Nanobody edits against a DUF3144 domain-containing protein

The target was a DUF3144 domain-containing protein from Gammaproteobacteria: MTAPKTDDDLYWDQVDAFLEQANNACDNADPGVVAAALLNAAARFNAFVVAHASLDKKEFADDVEGTTHFISGRFRDQLKAHMEDYRDHYAELIGTREHPEG

The starting binder was a 121-residue nanobody (VHH): QVQLVESGGGLVQAGDSLRLSCAASGLTGSLLAMGWFRQAPGREREFVASILVPYGLTYGTDSVKGRFAISRDNAKNTMYLQMNSLKPEDTAVYYCAAKVIDKNLRTQLYWGQGTQVTVSS

Backbone model:
Amino acid sequence: MTAPKTDDDLYWDQVDAFLEQANNACDNADPGVVAAALLNAAARFNAFVVAHASLDKKEFADDVEGTTHFISGRFRDQLKAHMEDYRDHYAELIGTREHPEG
Amino acid sequence: QVQLVESGGGLVQAGDSLRLSCAASGLTGSLLAMGWFRQAPGREREFVASILVPYGLTYGTDSVKGRFAISRDNAKNTMYLQMNSLKPEDTAVYYCAAKVIDKNLRTQLYWGQGTQVTVSS
Repeated sequence: MTAPKTDDDLYWDQVDAFLEQANNACDNADPGVVAAALLNAAARFNAFVVAHASLDKKEFADDVEGTTHFISGRFRDQLKAHMEDYRDHYAELIGTREHPEG
Repeated sequence: QVQLVESGGGLVQAGDSLRLSCAASGLTGSLLAMGWFRQAPGREREFVASILVPYGLTYGTDSVKGRFAISRDNAKNTMYLQMNSLKPEDTAVYYCAAKVIDKNLRTQLYWGQGTQVTVSS
């Protein structure tokens, strides 16, 4: 028997799918351009979700700053975690053969 | 078909608390938001509080901030409105609302039948 996918499994499947698309785009575009485009697309789609989820126009308008702060904070935490992962596993992830002593 | 069933309303005195529940069933798409509106006699239906489901963020209108708290349980099918320090001005029919998005990115707004909250002075 196979268990149905959890919400966590579906989330990471989608993250992996976006990363695969970004990696494929690098075949024909500078990685810096791809990264910038992805960041802008993420901002636009998160704004889309928030706006379409809104039940009240006034509350949406009044809460733009707070909602933006929250979503930016989530991104900041995610980016920091990934930056620290590259820091801690630099040789392995960047493909440089550096073998720390000890 | 989507159905929203409110419960927990009643008659209370000023200063009392009530907890409203909204049970959702029959969801046919992705749930984006759940929330509460209220309508007093002779007045327009007004927004009270909501949860932005994908983020777990909560919002509330100024007149209820600090007194009402909205939450959703981990099973994701029931939403609550905890109403503290009730005032006669909170007297209204309270409606649960849910917003669902389909695969074509079209949203639909659903309403419950309402539950009466009466706060006597």

The site comprised two helical stretches of the target, N46 to A53 and E59 to R74, joined by a loop carrying S54, L55 and D56. Numbering is sequential along each chain rather than by an antibody scheme, and every edit refers to the binder. Nothing was measured, so all structures and outcomes here are computational predictions.

1. S50V changed a CDR2 serine that rested against target L55. The mutant ranked far worse than the start, which remained the current lead. No reliable pose emerged, so any reason is a guess, but a branched, nonpolar side chain may have suited this spot poorly.

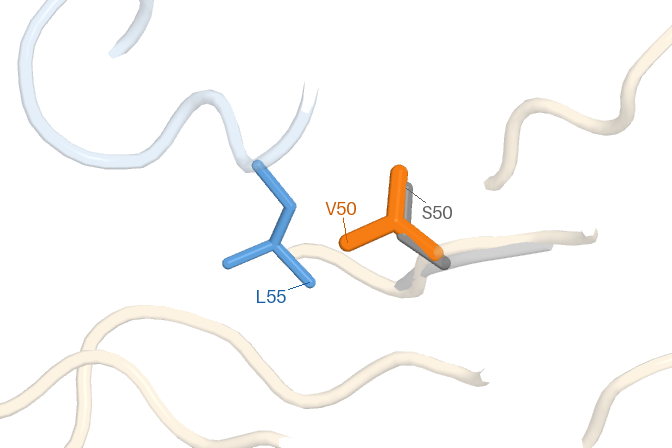
S50V laid onto the earlier pose beside target L55, with the old side chain gray, the new one orange and target residues blue. Dashes in these pictures mark polar contacts in a single prediction; the text goes by what most predictions agree on, which may be fewer bonds.

2. Y59Q replaced a CDR2 tyrosine that lay against target D63 and hydrogen-bonded to T67. The ranking was about unchanged, and the edit was dropped. Glutamine hydrogen-bonded to target D63 instead, which may have made up for the lost ring.

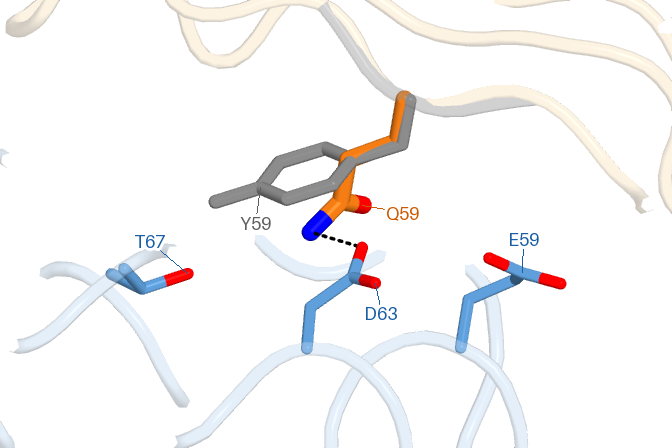
Y59Q with target E59, D63 and T67.

3. L57Y altered a CDR2 leucine that touched target F70. This mutant ranked better and became the current lead. Tyrosine kept F70, spread across target D63, G66 and T67, and hydrogen-bonded to D63. Glycine leaves an open patch on a helix, which probably suited a flat ring. The gain came despite losses nearby, including binder Y59's bond to target T67.

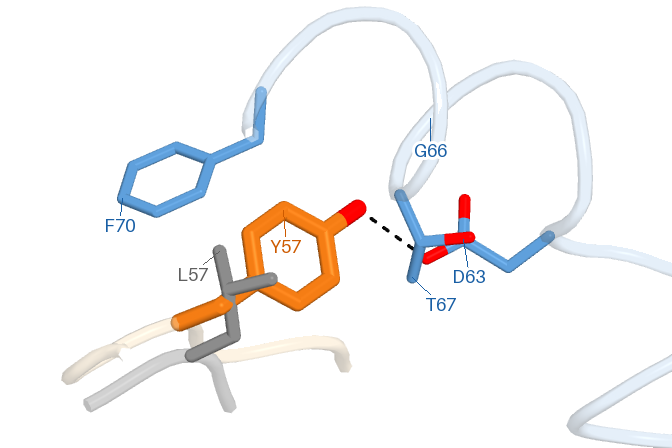
L57Y with target D63, G66, T67 and F70.

4. A33G, L52K and P54A came together. In CDR1, A33 had touched target A53 and L55; in CDR2, L52 had touched target V50, while P54 only grazed target V49 and R74. The mutant ranked better, so all three were carried forward. K52 lay along target V50, A53, S54 and T67 and formed a salt bridge with E59. Binder G33 and A54 made little contact, and binder I101 gained target F48. Lysine's greasy stem and charged tip plausibly suited this mixed surface, but no edit was isolated.

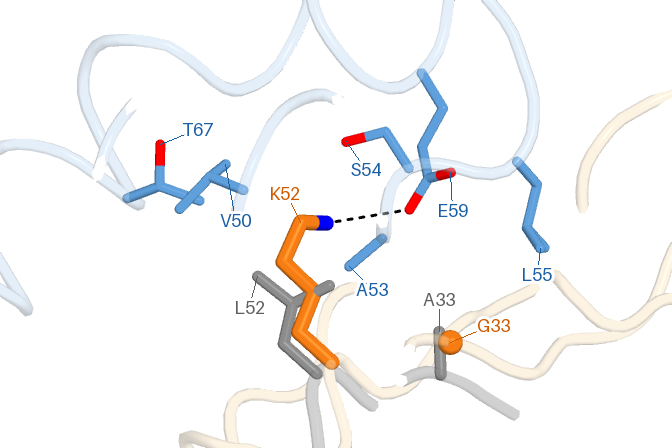
L52K and A33G with target V50, A53, S54, L55, E59 and T67.

5. K103P changed a CDR3 lysine with no stable target contact. It ranked level with the current lead and was not kept. Proline made no contact either, and the loop apparently tolerated its stiffer backbone.

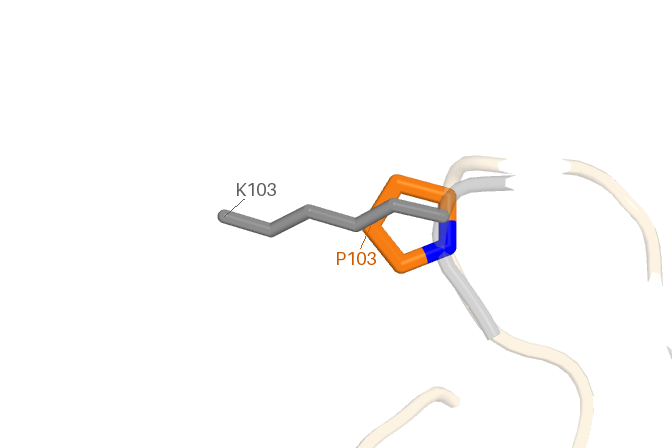
K103P, with no target residue near enough to draw.

6. S30T in CDR1 was combined with K103P and R106V in CDR3, all at positions lacking steady target contact. The ranking hardly moved, and the current lead stayed. The new residues also stayed clear of the target, which likely explained the indifference.

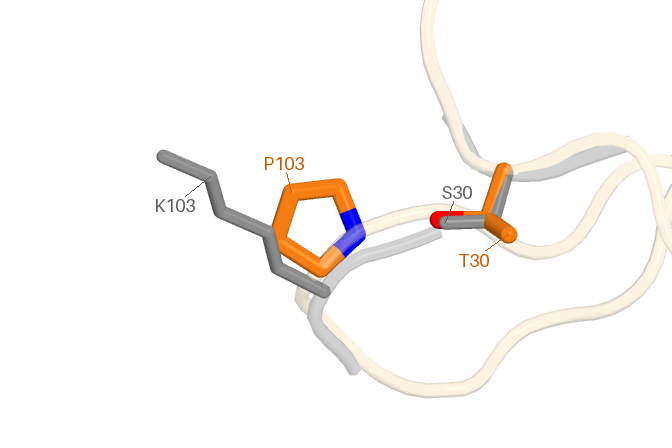
S30T and K103P, with no target residue near enough to draw.

7. G33T, Y55H, Y59F and T107S were tried at once. Binder G33 had grazed target A53 and L55, Y59 had touched target D63, and T107 in CDR3 had touched target H52. Y55 in CDR2 had nestled against target V49, V50 and I71, hydrogen-bonding to N46 and, through backbone, to R74. The mutant ranked far worse and was discarded. H55 touched only target F70 and R74, and binder K52 lost much of its packing. T33 bonded to the backbone of target A53, F59 touched target D62 and D63, and S107 bonded to target H52. Losing tyrosine's reach into the hydrophobic patch was a likely cause, though the edits could not be separated.

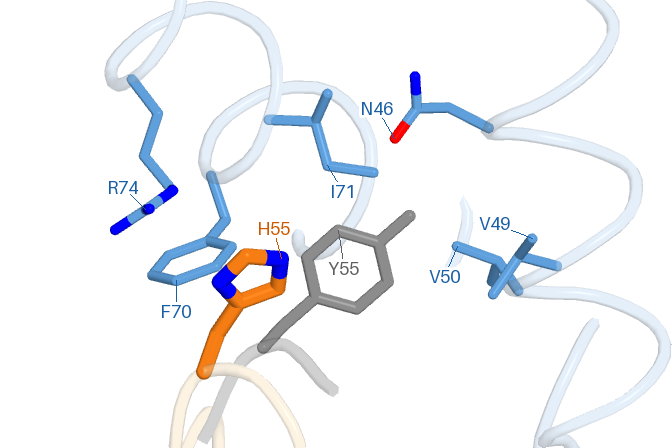
Y55H with target N46, V49, V50, F70, I71 and R74.

8. L32M, G33D, Y55D and Y59I changed CDR1's L32, which rested on target H52 and A53, along with G33 near target L55, Y55 on the patch around target V50, and Y59 on target D63. This set ranked far worse and was abandoned. It gave no dependable pose. Placing aspartates beside hydrophobic surfaces could have been costly, but no single edit could be blamed.

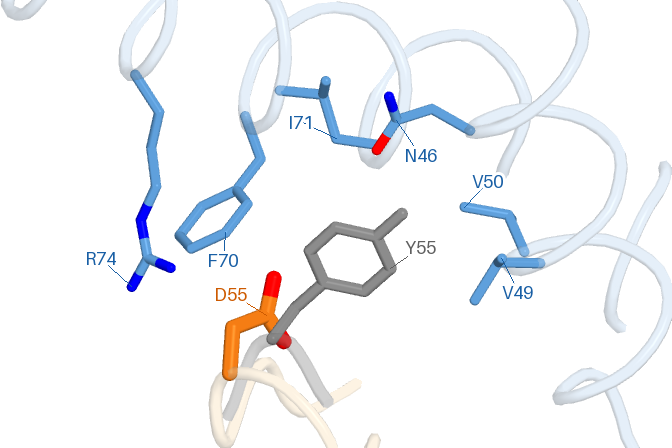
Y55D laid onto the earlier pose, with target N46, V49, V50, F70, I71 and R74.

9. Y57F removed the hydroxyl from the tyrosine that bonded to target D63 and covered G66, T67 and F70. It ranked worse than the current lead, so tyrosine stayed. Phenylalanine kept the packing but not the hydrogen bond, suggesting that the hydroxyl contributed.

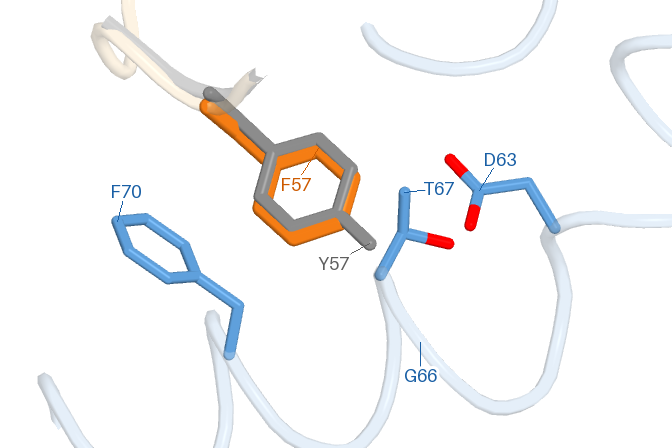
Y57F with target D63, G66, T67 and F70.

10. Y57Q swapped the same tyrosine, spanning target D63 to F70, for a flexible amide. The mutant ranked worse and was set aside. Glutamine hydrogen-bonded to target D63 and T67 and still touched F70, but no longer covered G66. Binder K52 also lost target A53, S54 and T67. Hydrogen bonds alone apparently could not replace the ring.

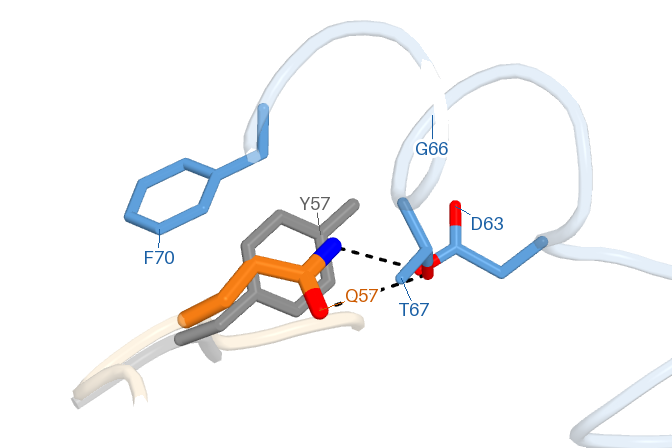
Y57Q with target D63, G66, T67 and F70.

11. Y59T shortened the tyrosine resting on target D63. The result was roughly a tie, leaving the current lead in place. Threonine only skimmed target E59 and D63. Binder Y57 lost its bond to D63 while binder K52 gained a salt bridge there, perhaps compensating. As with glutamine, position 59 seemed not to need a ring.

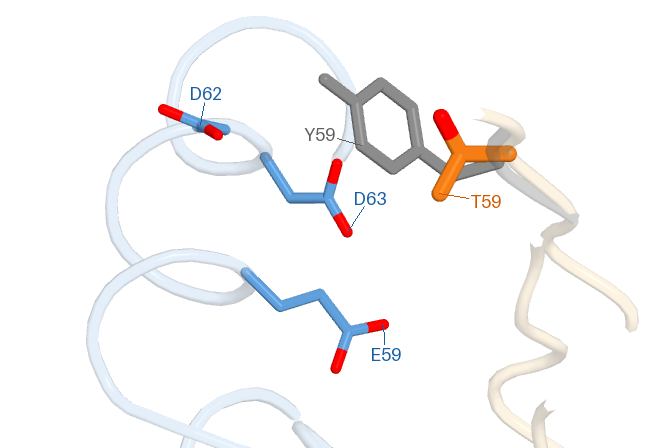
Y59T with target E59, D62 and D63.

12. T107R put a long, charged side chain where threonine had touched target H52. It ranked worse and went no further. Arginine hydrogen-bonded to H52, but binder I101 and L105 both lost target F48. Its bulk may have displaced CDR3, costing more than the new bond returned.

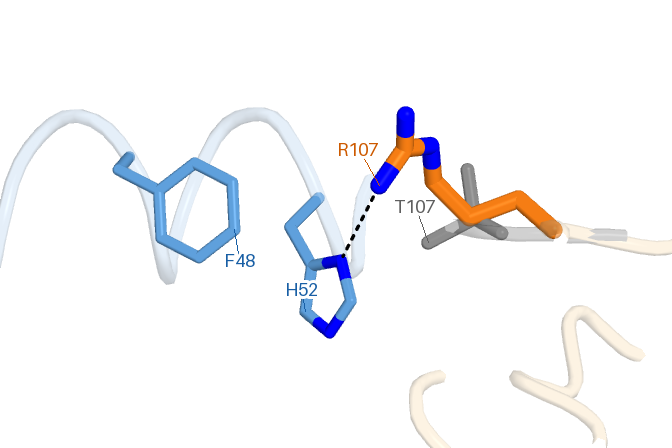
T107R with target F48 and H52.

13. S30T, G56D, R106V and T107S were combined. Of the old residues, only T107 had a steady contact, with target H52. Ranking better, this mutant became the current lead with all four edits. S107 packed against and hydrogen-bonded to target H52, which binder I101 now also touched, while the other new residues made no steady contact. A small hydrogen-bonding residue may have fitted without disturbing the F48 contacts, but an indirect effect, for instance from G56D in CDR2, remained possible.

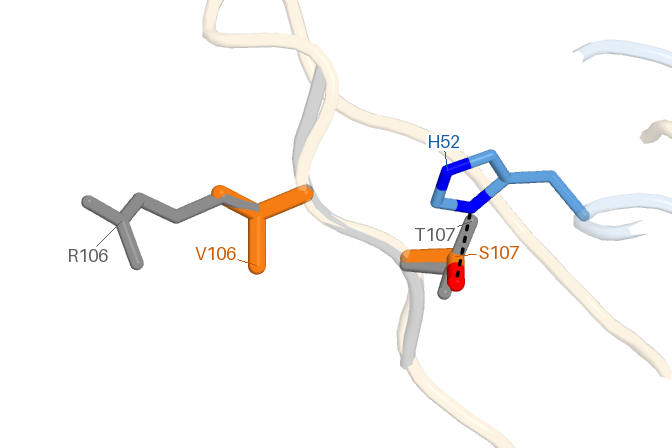
T107S and R106V with target H52.

14. Y57F was made on the updated lead, where tyrosine still bonded to target D63 and covered G66, T67 and F70. It ranked worse and was rejected. Phenylalanine lost D63 altogether, and binder Y55 lost its backbone bond to target R74. A new salt bridge from binder K52 to target D63 did not rescue it, strengthening the case for the hydroxyl.

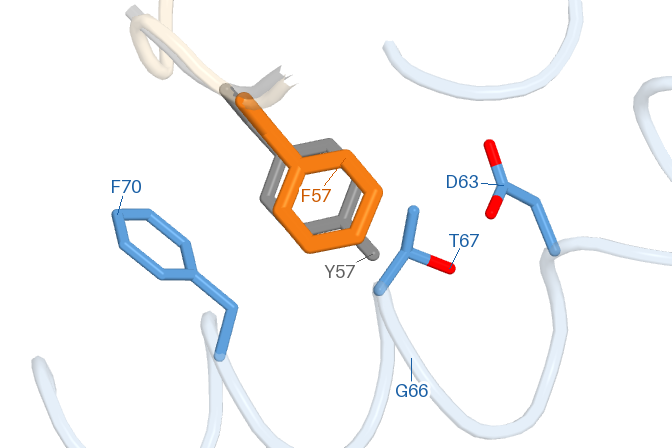
Y57F with target D63, G66, T67 and F70.

15. G33L, Y55V, Y57R and L105V changed the glycine near target A53 and L55, the tyrosines centred on target V50 and G66, and a CDR3 leucine on target F48. The mutant ranked far worse, and the current lead held. V55 kept only target V50 and the backbone bond to R74, and V105 lost target F48. L33 touched target A53, S54 and L55, but binder A97 and K99 lost L55. R57 formed a salt bridge with target D63. The combined loss of hydrophobic contact probably outweighed the gains.

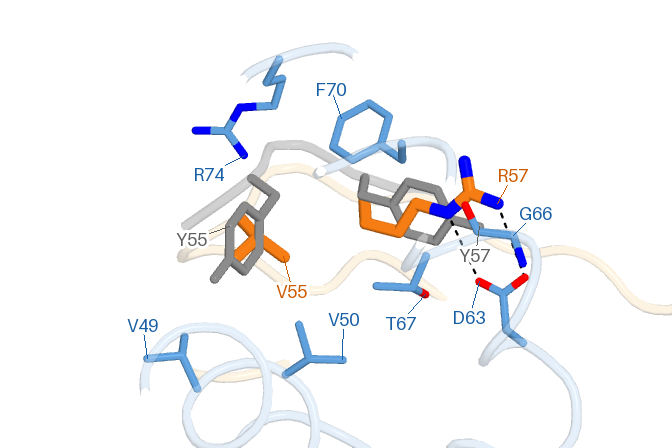
Y55V and Y57R with target V49, V50, D63, G66, T67, F70 and R74.

16. Y57W, Y59V and L109I altered both tyrosines touching target D63, plus a CDR3 leucine that brushed target L55. This combination ranked worse and was not adopted. W57 kept the D63 hydrogen bond and covered target G66, T67 and F70, though it no longer packed against D63. V59 touched target D63, and I109 settled against target L55. These modest shifts did not clearly explain the drop.

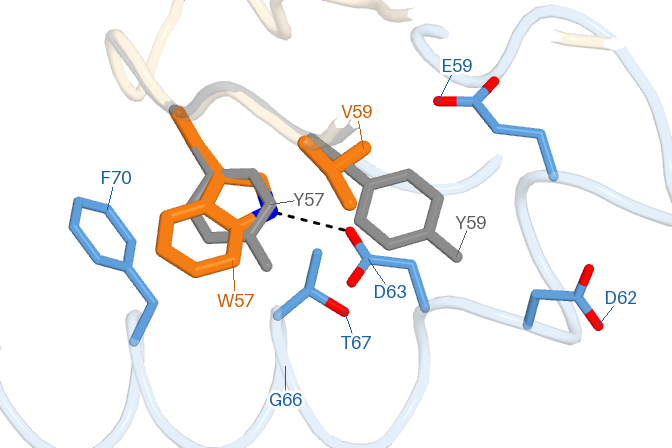
Y57W and Y59V with target E59, D62, D63, G66, T67 and F70.

17. G35L added a side chain to a CDR1 glycine that lay just within reach of target L55. The mutant ranked far worse, and glycine stayed. Leucine touched target E59 instead, while binder A97 lost target L55 and binder S107 stopped packing on target H52. The added bulk probably filled space that L55 needed.

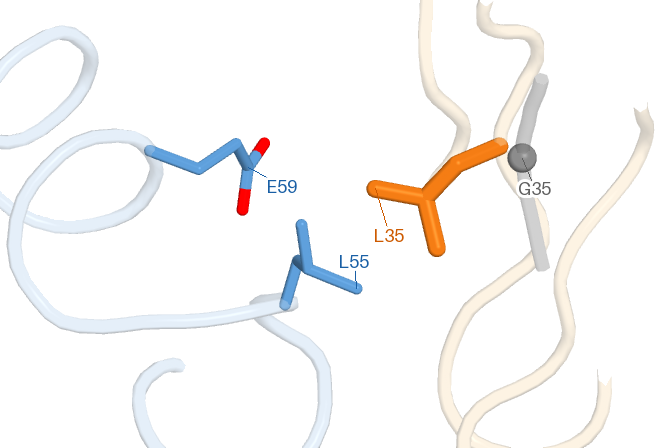
G35L with target L55 and E59.

The best design overall was mutant 13, which carried S30T, A33G, L52K, P54A, G56D, L57Y, R106V and T107S. It ranked far better than the start and had a confidently predicted interface: QVQLVESGGGLVQAGDSLRLSCAASGLTGTLLGMGWFRQAPGREREFVASIKVAYDYTYGTDSVKGRFAISRDNAKNTMYLQMNSLKPEDTAVYYCAAKVIDKNLVSQLYWGQGTQVTVSS

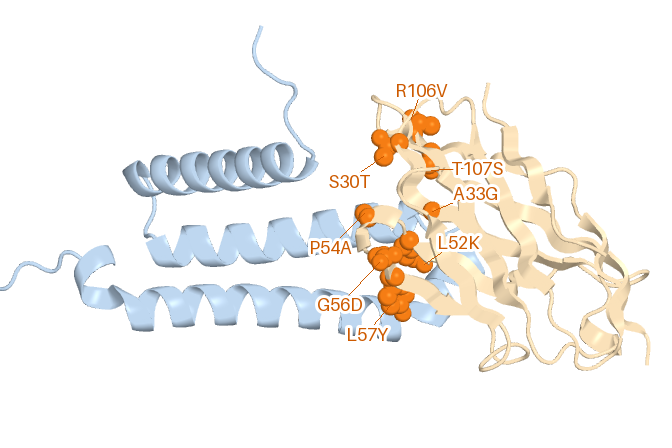
The final complex, with the target pale blue, the binder pale orange and side chains differing from the start as orange spheres.

For this target, the predictions favored a CDR2 with large side chains that were partly hydrophobic and partly polar. Tyrosine at binder position 57 had the clearest support, covering target G66, T67 and F70 while bonding to D63. Binder Y55 covered target V49, V50, F70 and I71 and bonded to N46; every mutant replacing it ranked far worse, though always with other edits. Binder K52, also never tested alone, paired with target E59.

Around the target's loop, the predictions favored leaving room. Small binder residues G35 and S50 were preferred, with S50 finally bonding to target E59, while binder F37, A97 and K99 cradled target L55. In CDR3, hydrophobic I101 and L105 met target F48, and a small, polar S107 met target H52. Binder positions 59 and 103 appeared tolerant. The changes to avoid were added bulk at binder positions 35, 50 and 107, loss of the ring or hydroxyl at 57, and new polar contacts bought at the expense of existing packing.